Engineer: The target is an HNH endonuclease signature motif containing protein.

Target sequence: MEMKQIPDYPNYAVTRDGRVWSYISNKFIKPRVSKENSVIVNLNFEGIRFRRNVARLVFIAFKGYEPEIVRHIDGNPLNNNIDNLKAMSKNEHLKSLGNPSNFKNYNRNLKMIKVDVESESKQVVAYPYRSTEYDSALLCCNLKRLTYKGALYFWENRKNELIEELKVRIMLNNLRLNSDISEFQLIGMYKRNIKKQQKYLEILEKI

Starting minibinder sequence: MLEKIDELSETLIEAAKNGASRDELRKLLKEIFKAMDEAMKAGALSKRNSNLFYGFIKYFLKKRGLEELFDDF

Analyst: All structures and outcomes here are computed predictions, plausible but not verified by measurement.

Engineer: With the starting binder as the template, does K63M in helix 3 leave binding intact?

Analyst: Yes, predicted binding is essentially untouched. Lysine and methionine both rest against the target's I181, which suggests that the charge matters little. The template keeps K63.

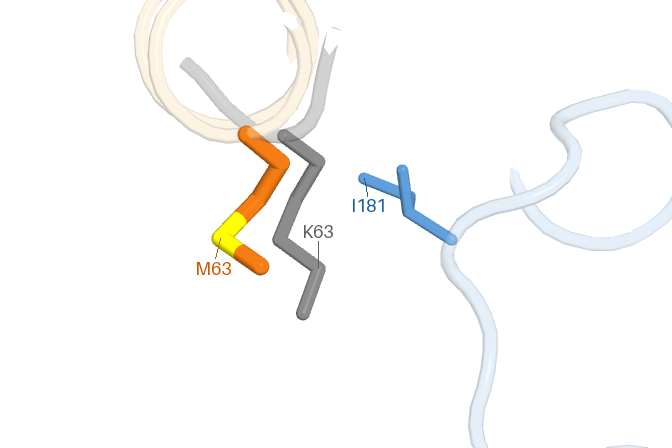
K63M beside target I181, with the old side chain gray, the new one orange and the target residue blue. These views use one predicted model apiece and draw its polar contacts as dashes; the text follows the consensus of the predictions, so the two can differ.

Engineer: Claim: the L2D mutant, in helix 1, binds better than the template. Agree or disagree?

Analyst: Disagree; it is predicted to bind worse. L2 lies against the target's V168 and M171, whereas aspartate finds no lasting partner, and binder F53 also loses target L175. A carboxylate probably suits this nonpolar patch poorly.

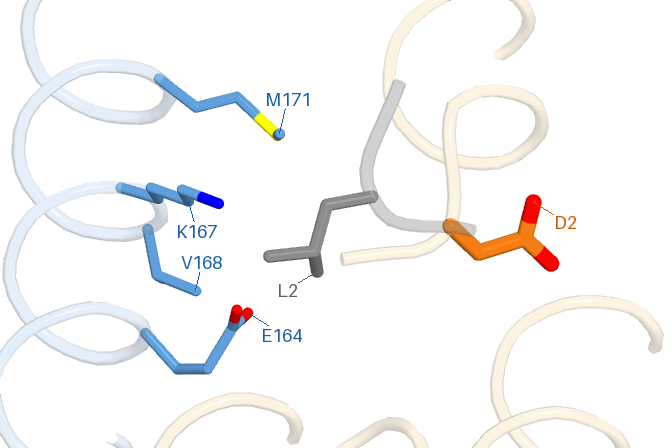
L2D with target E164, K167, V168 and M171.

Engineer: Does E10Q in helix 1 bring about stronger binding?

Analyst: Yes, stronger binding is predicted, and E10Q joins the template. Both side chains touch target L175 and hydrogen-bond to N178. Elsewhere, the backbone of binder S46 gains a hydrogen bond to target E164, while binder F56 loses target S179. Shedding a negative charge beside a leucine may be what helps.

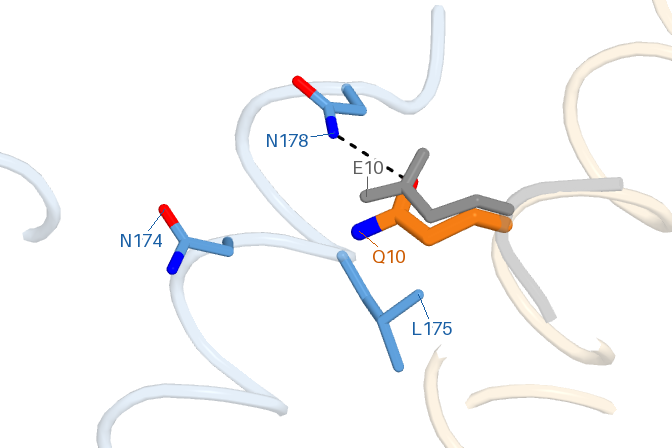
E10Q with target N174, L175 and N178.

Engineer: Does the I13K mutant, in helix 1, retain, exceed or fall short of the template's binding?

Analyst: It falls far short in the prediction. I13 sits against the target's L175 and S179. The mutant cannot be placed reliably, so its contacts are unknown, but burying a charge there is probably costly.

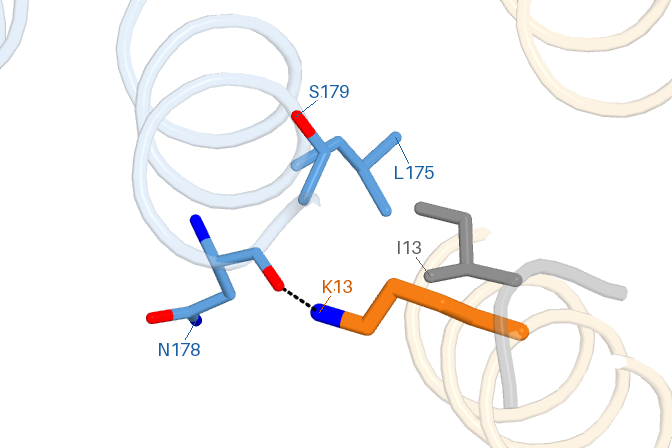
I13K with target L175, N178 and S179.

Engineer: Does the Y59E mutant, in helix 3, retain less affinity than the template?

Analyst: Yes, it is expected to retain less. The tyrosine lies against target I181, which glutamate only grazes. A shorter, charged side chain seems a poor replacement for the ring's nonpolar face.

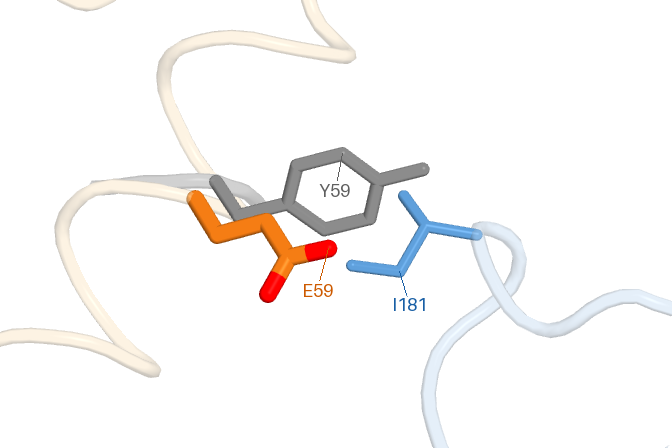
Y59E with target I181.

Engineer: Is F53Y in helix 3 favourable or unfavourable for binding?

Analyst: Unfavourable, as modelled. Either ring meets the target's V168, M171, L172 and L175, so the contacts alone don't explain it. The added hydroxyl may be too polar or too bulky for this hydrophobic patch.

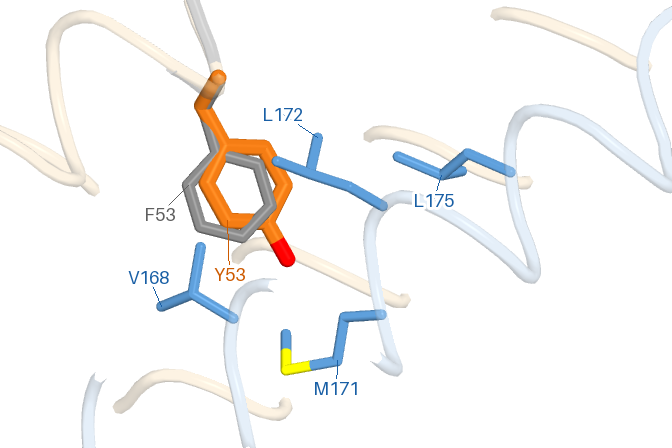
F53Y with target V168, M171, L172 and L175, the old binder overlaid on the new pose.

Engineer: Does L52K in helix 3 leave binding intact?

Analyst: Yes, and it improves predicted binding, so the template takes L52K. Lysine keeps leucine's contact with target L172 and adds a salt bridge to E165. That pairing apparently outweighs having the target's positive R169 nearby.

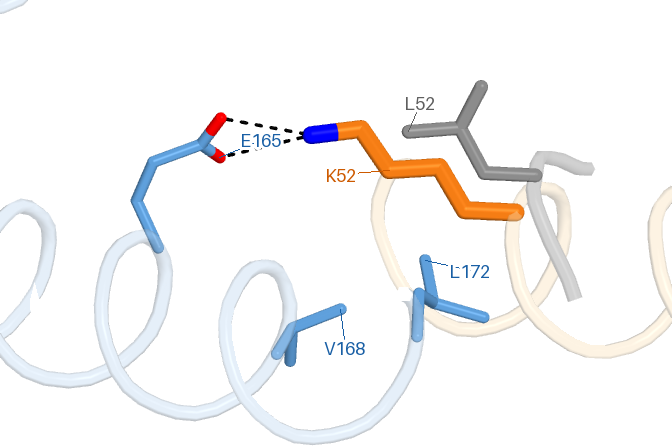
L52K with target E165, V168 and L172.

Engineer: Claim: the F60L mutant, in helix 3, is a better binder than the template. Agree or disagree?

Analyst: Disagree; its computed binding is worse. Phenylalanine spans the target's S179 and I181, but leucine reaches only I181, and binder F53 loses target L175. The broader ring seems to cover this target loop better.

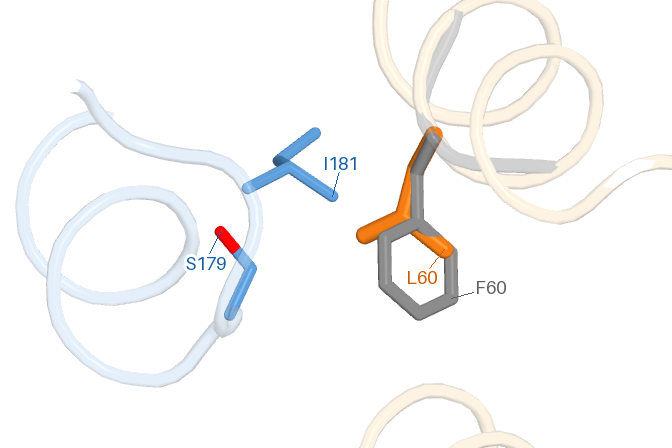
F60L with target S179 and I181, the old binder overlaid on the new pose.

Engineer: Does F53I give stronger binding than the template's?

Analyst: Yes, modelled binding strengthens, and F53I is carried forward. Isoleucine keeps target M171 but gives up V168, L172 and L175. Binder I13 gains target N178, binder R48 is no longer close to target R169, and binder K52 loses target L172. Taken with tyrosine's result, this suggests that a smaller nonpolar side chain lets the helices settle better.

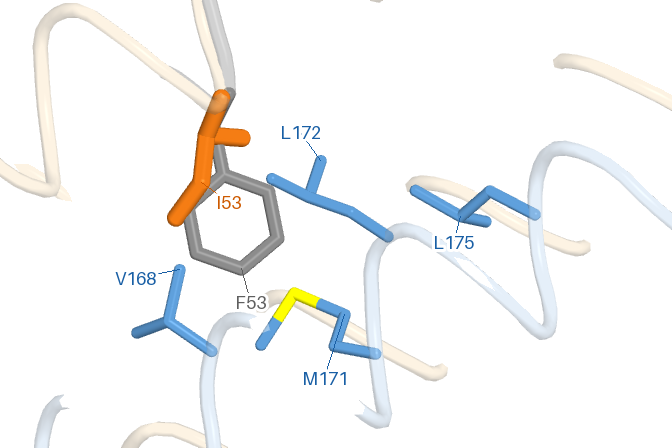
F53I with target V168, M171, L172 and L175.

Engineer: Does the D6F mutant, in helix 1, retain, exceed or fall short of the template's binding?

Analyst: It is predicted to retain it, and D6 stays. Aspartate touches target M171, while phenylalanine also reaches N174 and L175. Binder K62 picks up target D83, and binder I13 loses target N178. The wider contact brings no evident benefit.

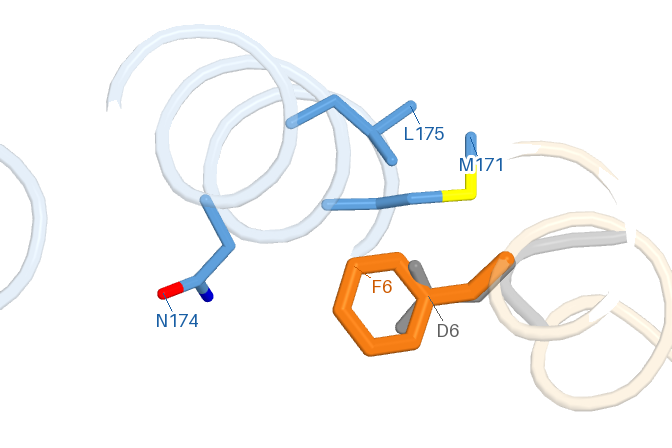
D6F with target M171, N174 and L175, the old binder overlaid on the new pose.

Engineer: Does the Q10K mutant hold less affinity than the template?

Analyst: No, its expected affinity is about the same, so Q10 remains. Lysine loses the hydrogen bond to target N178 and only brushes L175. Binder L2 and K62 gain target V168 and D83 respectively, binder R48 nears target R169, and binder I13 loses target N178. Avoiding glutamate's negative charge may matter more here than the hydrogen bond.

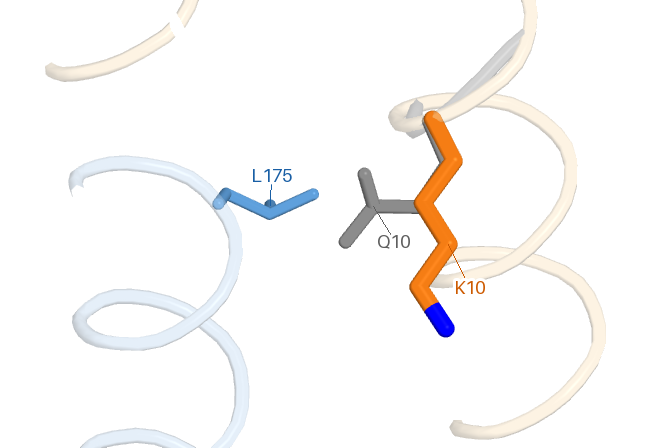
Q10K with target L175, the old binder overlaid on the new pose.

Engineer: State whether M36R in helix 2 is favourable or unfavourable.

Analyst: Unfavourable for predicted binding. Neither residue makes lasting contact with the target. Binder L2 gains target V168, binder R48 approaches target R169, and binder I13 loses target N178. The effect looks indirect, perhaps through how the binder's own helices fit together.

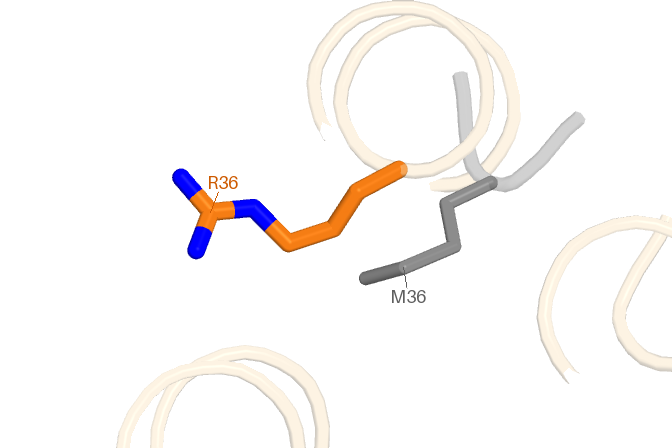
M36R, with no target residue near enough to draw.

Engineer: Does I5F in helix 1 leave binding intact?

Analyst: No, it severely impairs modelled binding. Isoleucine hardly reaches target M171, and phenylalanine makes fuller contact, which doesn't account for the loss. The ring might crowd the binder's core or the interface.

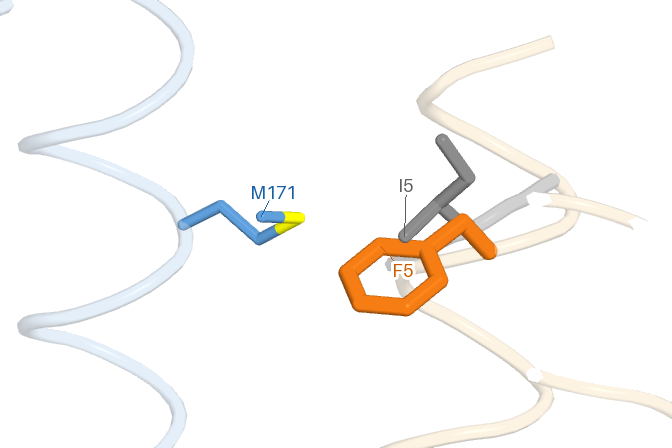
I5F with target M171.

Engineer: Claim: the R64K mutant, in helix 3, outdoes the template. Agree or disagree?

Analyst: Disagree; predicted binding is about equal, and R64 is kept. Lysine preserves the salt bridge to target D180 and adds contact with I181, while binder R48 nears target R169 and binder I13 loses target N178. Either positive side chain appears to serve.

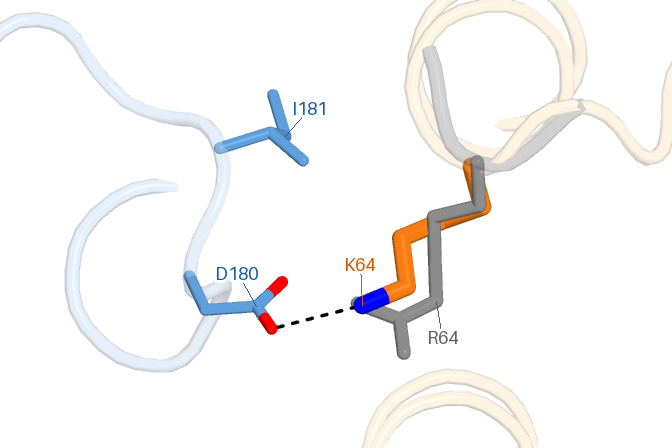
R64K with target D180 and I181, the old binder overlaid on the new pose.

Engineer: Does L45R, in the loop before helix 3, strengthen binding?

Analyst: No, computed binding weakens greatly. Leucine skims the target's E164 and V168, whereas arginine lies against E161 and forms a salt bridge with it. Binder K52, I53 and F56 gain target V168, L172 and S179 respectively. However, binder S46 loses its hydrogen bonds to target E164, and binder L2 loses target K167. The new pairing may pull the binder out of a better arrangement.

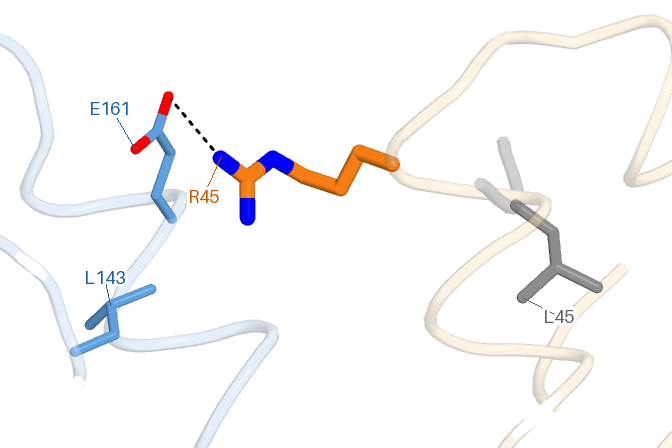
L45R with target L143 and E161, the old binder overlaid on the new pose.

Engineer: Does the R48Y mutant, in helix 3, retain, exceed or fall short of the template's binding?

Analyst: It is predicted to fall short. Arginine forms a salt bridge with target E165, which tyrosine scarcely reaches. Binder K52 and K62 gain target L172 and D83 respectively, and binder I13 loses target N178. The missing charge pair is the likely cost.

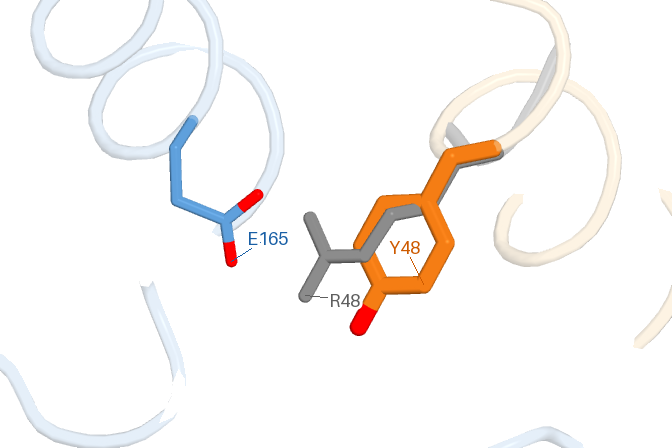
R48Y with target E165, the old binder overlaid on the new pose.

Engineer: Which design ranks best overall?

Analyst: The template carrying the substitutions E10Q, L52K and F53I. It is predicted to bind far better than the starting design, and its interface is modelled with confidence.

Its sequence: MLEKIDELSQTLIEAAKNGASRDELRKLLKEIFKAMDEAMKAGALSKRNSNKIYGFIKYFLKKRGLEELFDDF

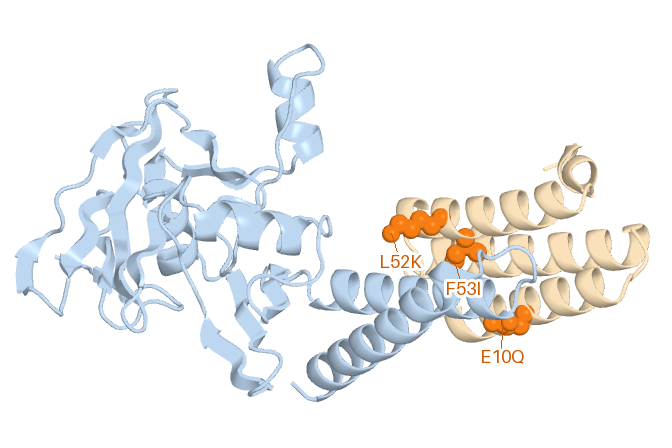
The final complex, with the target pale blue, the binder pale orange and the side chains that differ from the start as orange spheres.

Engineer: What does this target want from a binder?

Analyst: The predictions favour nonpolar side chains along the target helix around M171, L172 and L175, and on the following loop at I181. Binder I13 and F56 cover L175, while the rings of Y59 and F60 cover I181. Binder position 2 prefers leucine to aspartate, and position 53 prefers isoleucine to either aromatic tried.

Around that strip, they favour positive residues at binder positions 48 and 52 facing target E165, and arginine or lysine at 64 facing target D180. Glutamine or lysine suits binder position 10, and the hydrogen bonds from binder S46 to target E164 look worth preserving. Binder positions 6 and 63 tolerate the nonpolar substitutions tried.

They disfavour the charged replacements tried at binder positions 2, 13, 36, 45 and 59, a bulky ring at 5 and the smaller leucine at 60, with the largest predicted losses at 5, 13 and 45. Extra contacts alone are no assurance of better predicted binding.